Scientist: The target is a phage portal protein from Burkholderia, possibly just one domain of it: MSAAACILYSDVPERLLVSAIRHRDGVTEADLIAFDECPFSGEITETEHGTQIAFPWPRNRTMRHAIGDWLTHHGINFAVVM

The starting binder is an antibody Fv, with heavy and light chains: VH: EVQLEQSGAELMKPGASVKISCKATGYVSTFSYIEWIKQRPGHSLEWIGEIVLESGTTYYNEKVKGKVTFTADASSNTAYMQLSSLTSEDSAVYYCARRVEGTYYWGQGTTLTVSS VL: DIELTQSPATLSVTPGDSVSLSCRASQSVDIRLHWYQQKSHESPRLLIKYLNKLESGIPSRFSGSGSGTDFTLSINSVETEDFGVYFCQQVDQLPPTFGGGTKLDIK

Structure prediction before any mutation:
Amino acid sequence: MSAAACILYSDVPERLLVSAIRHRDGVTEADLIAFDECPFSGEITETEHGTQIAFPWPRNRTMRHAIGDWLTHHGINFAVVM
Amino acid sequence: EVQLEQSGAELMKPGASVKISCKATGYVSTFSYIEWIKQRPGHSLEWIGEIVLESGTTYYNEKVKGKVTFTADASSNTAYMQLSSLTSEDSAVYYCARRVEGTYYWGQGTTLTVSS
Amino acid sequence: DIELTQSPATLSVTPGDSVSLSCRASQSVDIRLHWYQQKSHESPRLLIKYLNKLESGIPSRFSGSGSGTDFTLSINSVETEDFGVYFCQQVDQLPPTFGGGTKLDIK
């Protein structure tokens, strides 16, 4: 059972986008983005409603709080999708 | 202020393994990306890979696949890089660096000499 | 991987000269190009981040310019402490890559 914390790309502050490093996974072909001090890379996807980024939403409580706190600290609204 | 302290110089025989440490001291953010970089004399700097101290998540340059293993001890804020099956090509200065706002702040380097 | 090509490999100058060092990327890296100085037996020192942003504590005689694939580090009125090797680095995509360096020598 995999959950994700999903955000809109447009909700990411520009300062975070400038310093982020990007990668296309050679195996899955997923487009990834790594933000400064974020515990996980996000997967970038295009939807009919715009570009979204999905982060892991792990079962481990400490790591879940770490990603949730990072998003909240930067004022980024997110939805958990199961 | 964060500082990176690397373990001391190593003199190794071909075929051996070595483990280089990189300790972050001072205040660190919630999650610290530690980069590893190789510099051979007369060659360009080469990115080896990175590890997130707190999660243990790693990413390796394809060029070093099978040569390098990263580990971390989050309780001591220490990252480790292990090099296996050493050859003279592995003789270099190895840096760790903390990635902050997309830029690198470097440790002092660890010189590895592999003598046949 | 994004290849960075630096030129010239060596540049010999007299203190007081103004110089420009080139870094060319094999594809656009937008503004995500940094410049470092490295002196013998020292770790690299960040000079310019993100194309043209001077790092705190770096003299204003250093400046960065360019666009997407063509980048320039300029040193206005070189001083004796400026001799060393200069590297560019792209941080747009993994793996981050470095140029081969330009050695700035005293003439």
């Amino acid at each position: 059972m995999s959950a994700a914390a999903c955000i809109l790309y447009s909700d990411v502050p520009e300062r975070l986008l400038v310093s982020a490093i990007r990668h296309r996974d050679g195996v899955t072909e997923a487009d990834l983005i790594a933000f400064d001090e974020c515990p996980f890379s996000g997967e970038i996807t295009e939807t009919e409603h715009g570009t979204q980024i999905a982060f892991p939403w792990p079962r481990n409580r400490t790591m879940r709080h770490a990603i949730g706190d990072w998003l909240t600290h930067h004022g980024i609204n997110f939805a958990v999708v199961m | 202020e964060v500082q990176l302290e690397q373990s001391g110089a190593e003199l190794m025989k071909p075929g051996a393994s070595v483990k280089i440490s990189c300790k972050a001291t001072g205040y660190v953010s919630t999650f610290s990306y530690i980069e590893w970089i190789k510099q051979r004399p007369g060659h360009s700097l080469e990115w080896i890979g990175e590890i997130v101290l707190e999660s243990g998540t790693t990413y390796y340059n394809e060029k070093v696949k099978g040569k390098v293993t990263f580990t971390a001890d989050a309780s001591s804020n220490t990252a480790y890089m292990q090099l296996s099956s050493l050859t003279s090509e592995d003789s270099a200065v190895y840096y760790c660096a903390r990635r902050v706002e997309g830029t690198y702040y470097w440790g002092q380097g660890t010189t590895l000499t592999v003598s046949s | 991987d994004i290849e960075l090509t630096q030129s010239p490999a060596t540049l010999s100058v007299t203190p007081g000269d103004s110089v420009s060092l080139s870094c060319r990327a094999s594809q656009s890296v937008d503004i995500r190009l940094h410049w470092y100085q490295q002196k013998s037996h020292e770790s690299p020192r960040l000079l310019i981040k993100y194309l043209n942003k001077l790092e705190s504590g770096i003299p204003s005689r250093f400046s960065g310019s360019g666009s997407g694939t063509d980048f320039t580090l300029s040193i206005n009125s070189v001083e004796t402490e400026d001799f060393g090797v200069y590297f560019c680095q792209q941080v747009d995509q993994l793996p981050p890559t470095f140029g081969g360096g330009t050695k700035l020598d005293i003439k």

Where is the site?

Colleague: With each chain numbered sequentially, it covers target residues L17 to H23, F35 to S41, M63 and A66. The first stretch runs from helix into strand, the second is a loop, and M63 and A66 are helical. The starting antibody has no reliable placement on it. All structures and binding effects here are computed estimates, untested by experiment.

Scientist: What's the binding outcome of heavy T57I?

Colleague: A predicted improvement. The antibody now settles into a defined position, with I57 in CDR-H2 resting against target F40. Isoleucine keeps threonine's branched shape but drops the hydroxyl, which probably suits an aromatic neighbor. This becomes the working design.

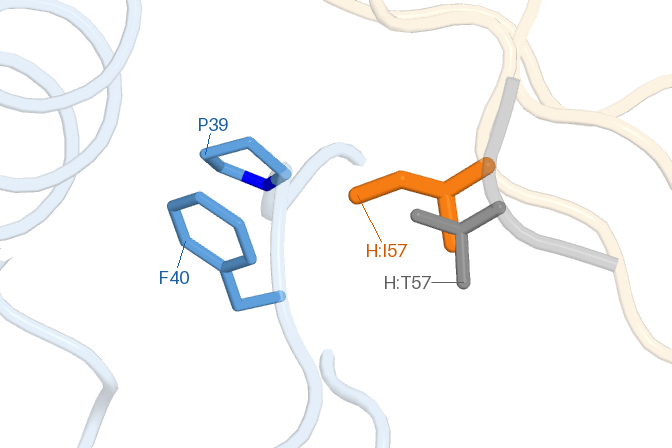
Heavy T57I near target P39 and F40, with the old side chain gray, the new one orange and target residues blue. In every panel, a dashed line is a polar contact in that particular model; the text goes by what most predictions agree on, which may be fewer bonds.

Scientist: Could light V91Y give the binder a tighter hold on the target?

Colleague: No, a much looser predicted hold. V91 in CDR-L3 only grazes target A20 and I21, yet with tyrosine the complex loses its dependable arrangement. The ring may be too bulky here, and valine stays.

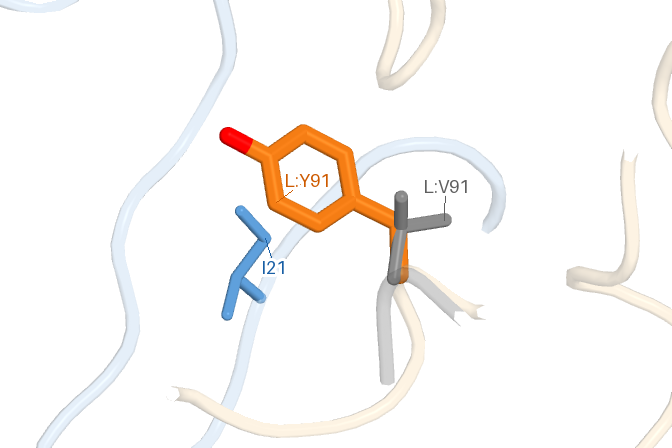
Light V91Y beside target I21.

Scientist: Choose one label for light R32Q: beneficial, detrimental, or neutral.

Colleague: Strongly detrimental, as modeled. R32 in CDR-L1 hydrogen-bonds to the backbone of target V18, though it lies near the similarly charged target R22. Glutamine removes that charge but leaves the placement uncertain, so arginine's reach and hydrogen bonding seem to outweigh any repulsion.

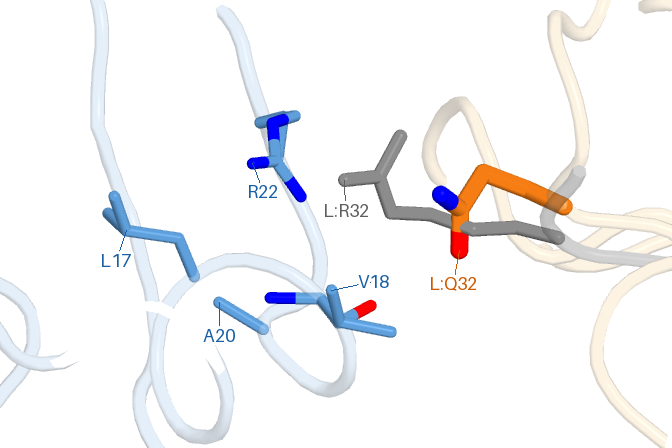
Light R32Q overlaid on the earlier design's pose, with target L17, V18, A20 and R22.

Scientist: What happens to binding with heavy G102L?

Colleague: A large predicted reduction. G102 in CDR-H3 skims target S19 and D36, and the leucine candidate finds no convincing position. There may be no room for a side chain, or the loop may need glycine's backbone freedom.

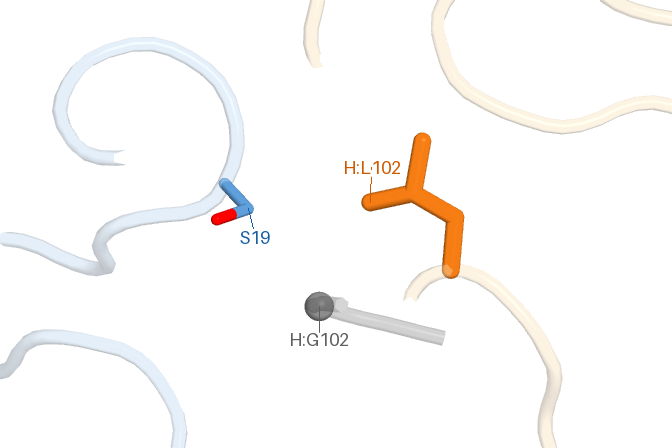
Heavy G102L overlaid on the earlier design's pose, near target S19.

Scientist: Could heavy R99E tighten the hold?

Colleague: No, it is expected to be far looser. R99 in CDR-H3 makes only glancing contact with target I21 and D36, and with glutamate no trustworthy arrangement emerges. Putting a negative charge near the acidic D36 is a plausible cause, so we keep arginine.

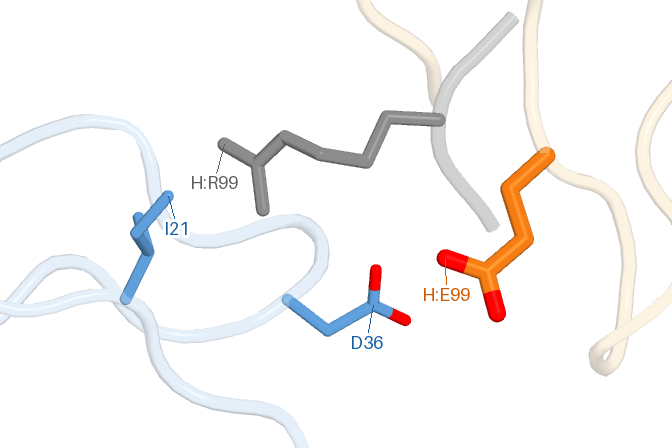
Heavy R99E overlaid on the earlier design's pose, with target I21 and D36.

Scientist: Is light V91W beneficial, detrimental, or neutral?

Colleague: Detrimental by a wide margin in the prediction. Valine's faint contact with target A20 and I21 gives way to an unresolved complex. As with tyrosine, a large ring probably doesn't fit.

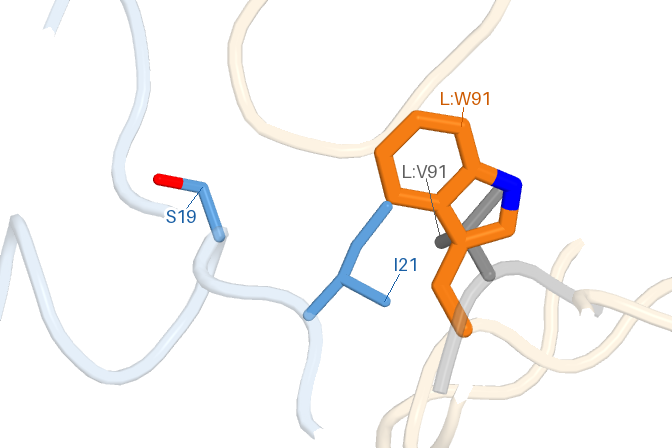
Light V91W with target S19 and I21.

Scientist: What's the outcome of heavy G102S?

Colleague: A large computed reduction. Even serine, in place of the glycine next to target S19 and D36, leaves the antibody without a clear position. That strengthens the inference that this spot needs glycine's minimal size or unusual backbone angles.

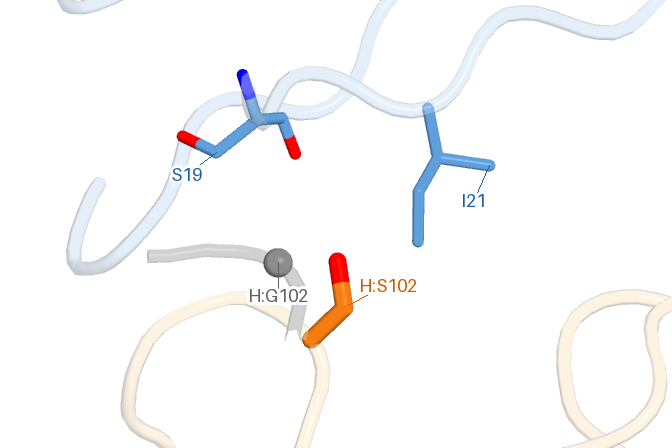
Heavy G102S with target S19 and I21.

Scientist: Could light R32K/D92Y give a firmer grip?

Colleague: No, a much weaker predicted grip. In the working design, R32 bonds to the target's V18 backbone, and D92 in CDR-L3 forms a backbone-to-backbone hydrogen bond with target R22. The candidate has no reliable placement. Lysine is shorter than arginine, and tyrosine removes a negative charge beside R22, but their effects can't be separated.

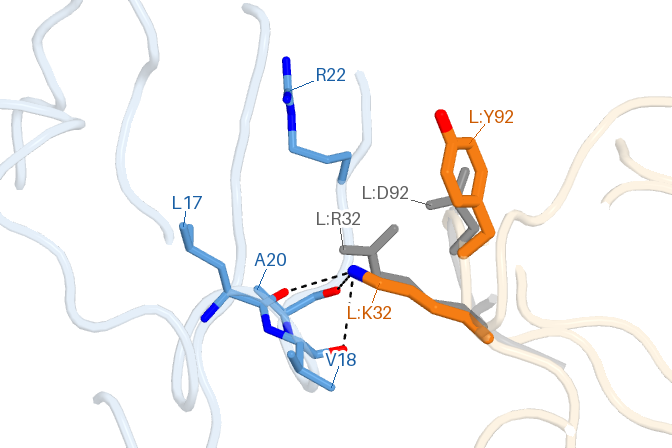
Light R32K/D92Y with target L17, V18, A20 and R22.

Scientist: Which label fits light R32M: beneficial, detrimental, or neutral?

Colleague: Strongly detrimental, by prediction. Methionine is long and flexible, but its side chain cannot donate arginine's hydrogen bond to the target's V18 backbone, and the placement becomes doubtful. Together with glutamine, this suggests that arginine's guanidinium tip matters.

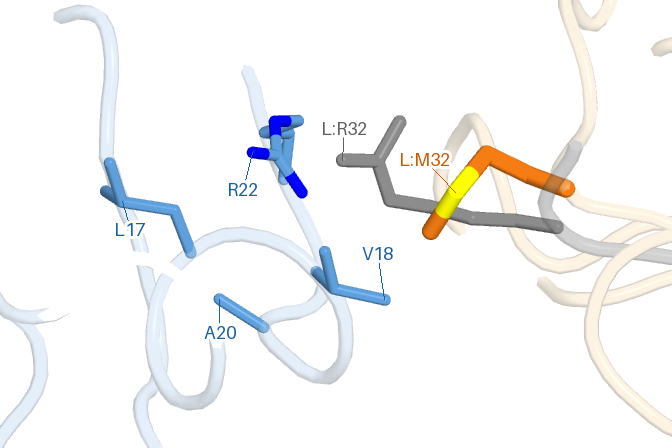
Light R32M overlaid on the earlier design's pose, with target L17, V18, A20 and R22.

Scientist: What's the binding outcome of heavy F31R?

Colleague: No meaningful predicted shift. F31 in CDR-H1 lies against target E37, P39 and A66. Arginine keeps the E37 contact and trades the remaining packing for a hydrogen bond to the A66 backbone. The exchange appears about even, and the working design keeps phenylalanine.

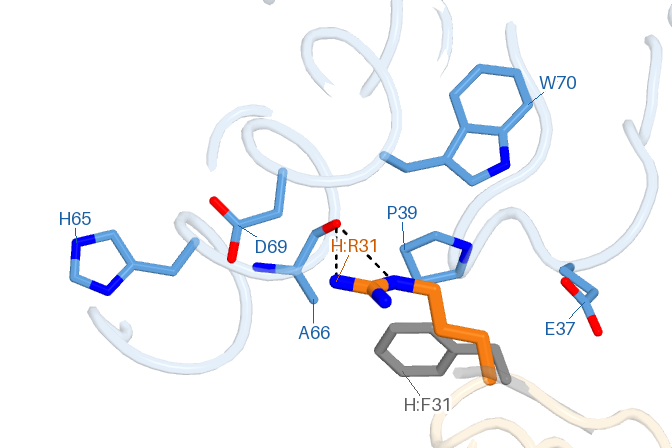
Heavy F31R with target E37, P39, H65, A66, D69 and W70.

Scientist: Could heavy F31P strengthen the hold?

Colleague: No, the modeled hold is far weaker. Phenylalanine spans target E37, P39 and A66, whereas the proline candidate has no settled position. Proline lacks the reach of phenylalanine or arginine and constrains the backbone, and either could be responsible.

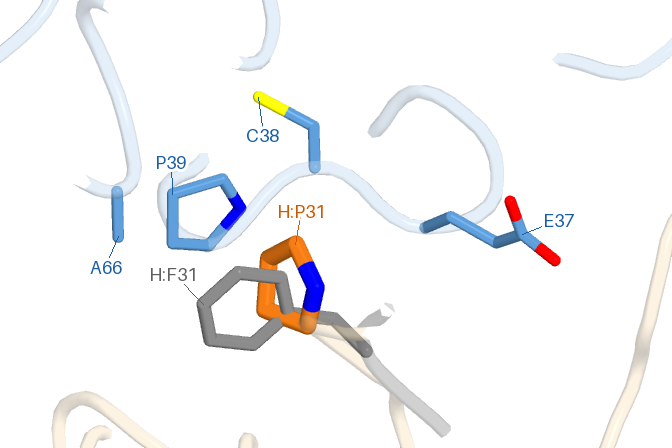
Heavy F31P with target E37, C38, P39 and A66.

Scientist: Choose a label for light V91P: beneficial, detrimental, or neutral.

Colleague: Heavily detrimental, as computed. The light touch on target A20 and I21 is replaced by an uncertain arrangement. Proline is about valine's size, so bulk can't be the whole story here. Valine may also support the shape of CDR-L3.

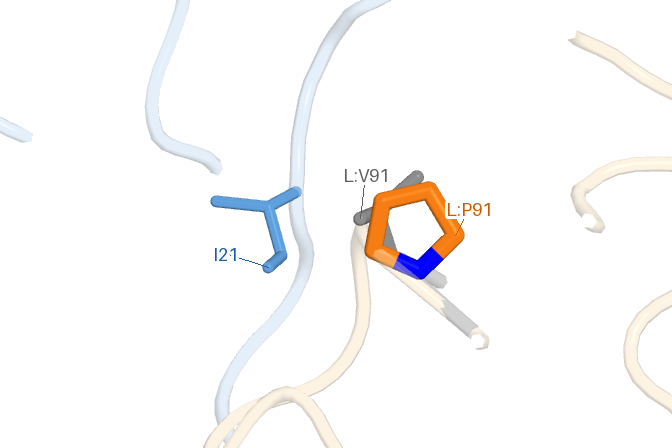
Light V91P overlaid on the earlier design's pose, near target I21.

Scientist: What does light P96L do to binding?

Colleague: It gives a large predicted improvement. Both residues at this CDR-L3 position meet target I21, but leucine's longer, flexible hydrocarbon side chain may fit it better. The heavy chain adjusts too: Y59 gains packing with target H23, and R99 with I21. A backbone hydrogen bond to target D36 passes from heavy E101 to G102, while heavy R98 loses its salt bridge to target E37. The gain may partly reflect this rearrangement, and the candidate becomes the working design.

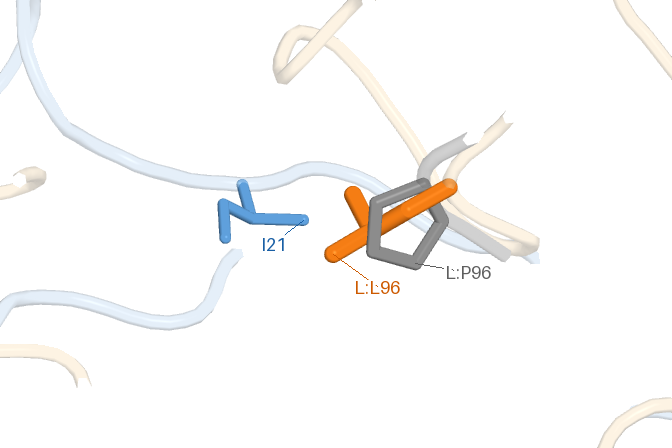
Light P96L beside target I21.

Scientist: Could light V91L give the binder a tighter hold?

Colleague: No, a looser predicted hold. Leucine brushes target A20 and I21 just as valine does. Heavy E101 regains its backbone hydrogen bond to target D36, but light D92 loses a salt bridge to target R22. As with the other replacements, a disturbed CDR-L3 is a plausible explanation, and valine stays.

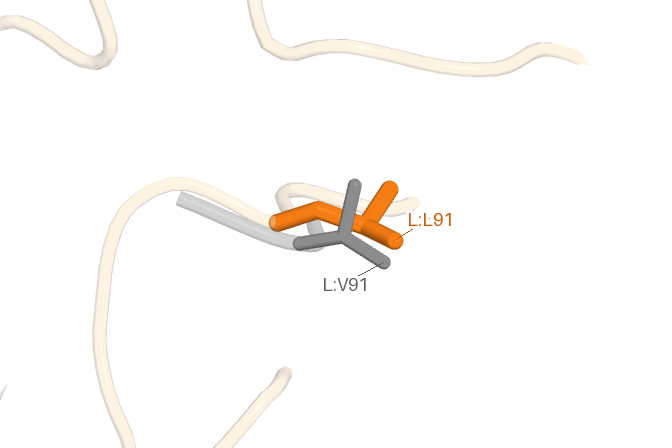
Light V91L, with no target residue close enough to be drawn.

Scientist: Is light L96E beneficial, detrimental, or neutral?

Colleague: Strongly detrimental in the model. Glutamate still meets target I21, but the antibody shifts. Heavy S29 loses its packing with target E37, light R32 its packing with V18, and light D92 its salt bridge to R22. A charge against the hydrophobic I21 is probably costly, so leucine remains.

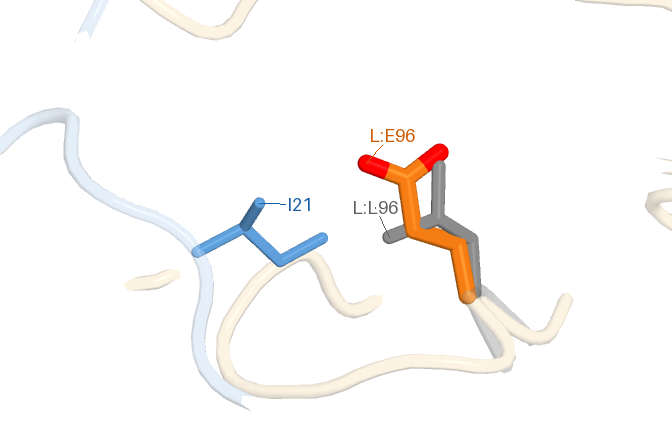
Light L96E beside target I21.

Scientist: What's the binding outcome of heavy S55N with light Q93I?

Colleague: A predicted improvement. S55 in CDR-H2 hardly reaches target P39 and M63, whereas the longer asparagine hydrogen-bonds to the P39 backbone and nestles against M63. In CDR-L3, isoleucine leans on target R22 as glutamine does, perhaps favoring its hydrocarbon stem. Neither substitution appears alone, so the credit can't be assigned. Both enter the working design.

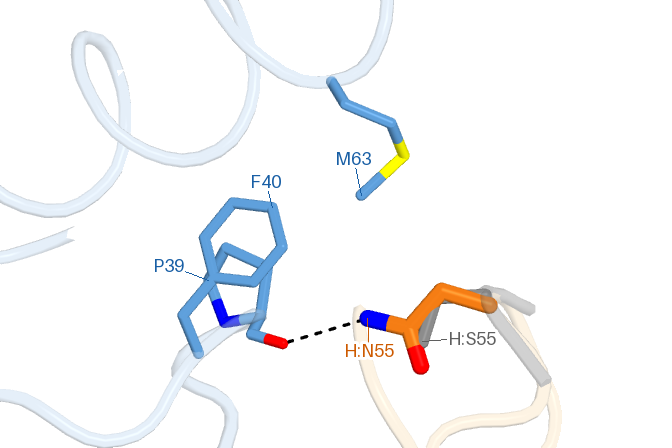
Heavy S55N with target P39, F40 and M63.

Scientist: Could light R32K/L94K tighten the hold?

Colleague: No, it is predicted to loosen. R32 now bonds to the backbone of target L17 and V18. Lysine bonds to L17 and A20 instead, while still resting on V18. In CDR-L3, K94 keeps leucine's packing with target I21 and H23 and its backbone hydrogen bond to R22. Altered bonding or a charge beside I21 could hurt, but the contacts don't settle which. Neither substitution is kept.

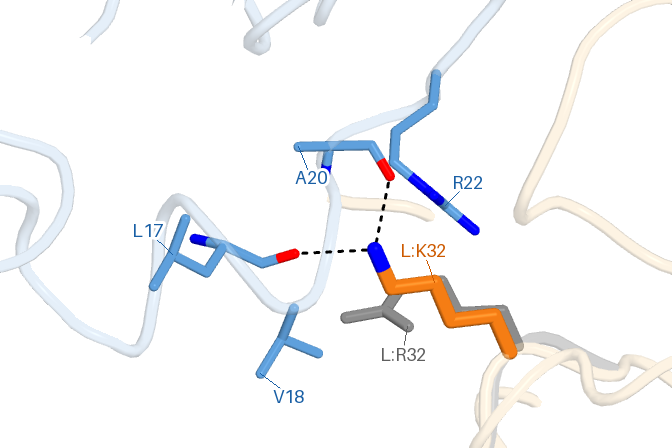
Light R32K with target L17, V18, A20 and R22.

Scientist: Choose one label for heavy T30N/Y59T: beneficial, detrimental, or neutral.

Colleague: Neutral, as predicted. Position 30 in CDR-H1 only grazes target E37 with either residue. In CDR-H2, threonine gives up tyrosine's hydrogen bond to target S41 and most of its contact with H23. The contacts don't explain why this costs so little. The working design is unchanged.

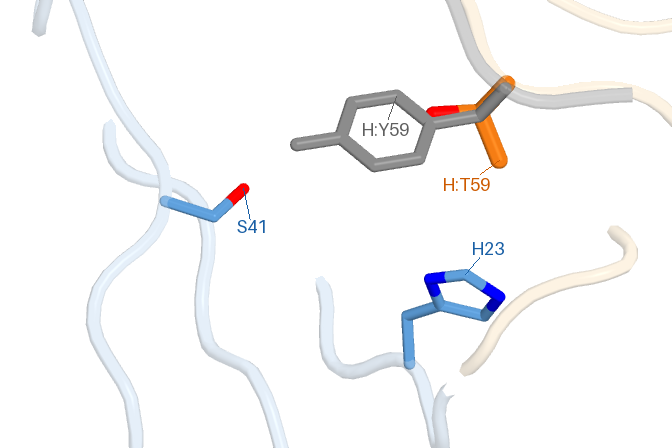
Heavy Y59T with target H23 and S41.

Scientist: Which design comes out best overall?

Colleague: The one carrying heavy S55N/T57I and light Q93I/P96L. It has a confidently modeled interface and is predicted to bind far better than the start.

Its sequence is: VH: EVQLEQSGAELMKPGASVKISCKATGYVSTFSYIEWIKQRPGHSLEWIGEIVLENGITYYNEKVKGKVTFTADASSNTAYMQLSSLTSEDSAVYYCARRVEGTYYWGQGTTLTVSS VL: DIELTQSPATLSVTPGDSVSLSCRASQSVDIRLHWYQQKSHESPRLLIKYLNKLESGIPSRFSGSGSGTDFTLSINSVETEDFGVYFCQQVDILPLTFGGGTKLDIK

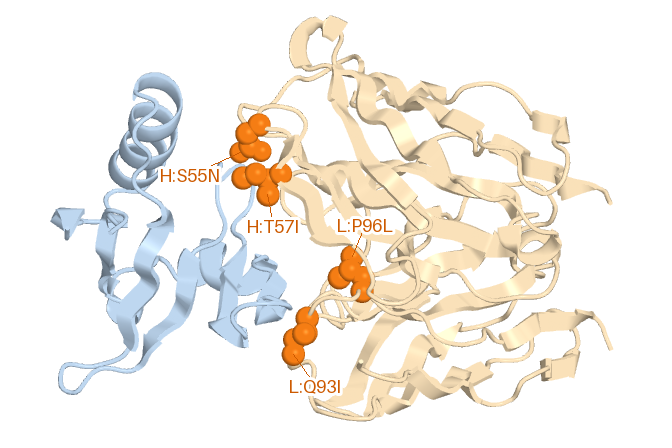
The whole final complex, with the target pale blue, the binder pale orange and side chains that differ from the start as orange spheres.

Scientist: So what does this target want from a binder?

Colleague: The predictions favor hydrophobic side chains around target I21, especially leucine at light 96, alongside light L94. Light D92 and L94 pair with the backbone of target R22, D92 adds a salt bridge, and light I93 lies along it. At target L17 and V18, they favor the long hydrogen-bond donor R32 on the light chain, with light Y50 covering V18 and S19.

Along the target's loop, they favor positive heavy R99 opposite D36, hydrophobic heavy I57 against F40, and a long side chain at heavy 31, either phenylalanine or arginine. Heavy Y33 and N55 hydrogen-bond to the backbone of target C38 and P39, though the support for N55 is shared with light I93. Heavy Y59 reaches target H23 and S41 but appears replaceable, at least together with T30N.

They also favor keeping heavy G102 and light V91, despite their sparse contacts. What they disfavor is replacing light R32, putting proline at heavy 31, or placing a negative charge at heavy 99 or light 96.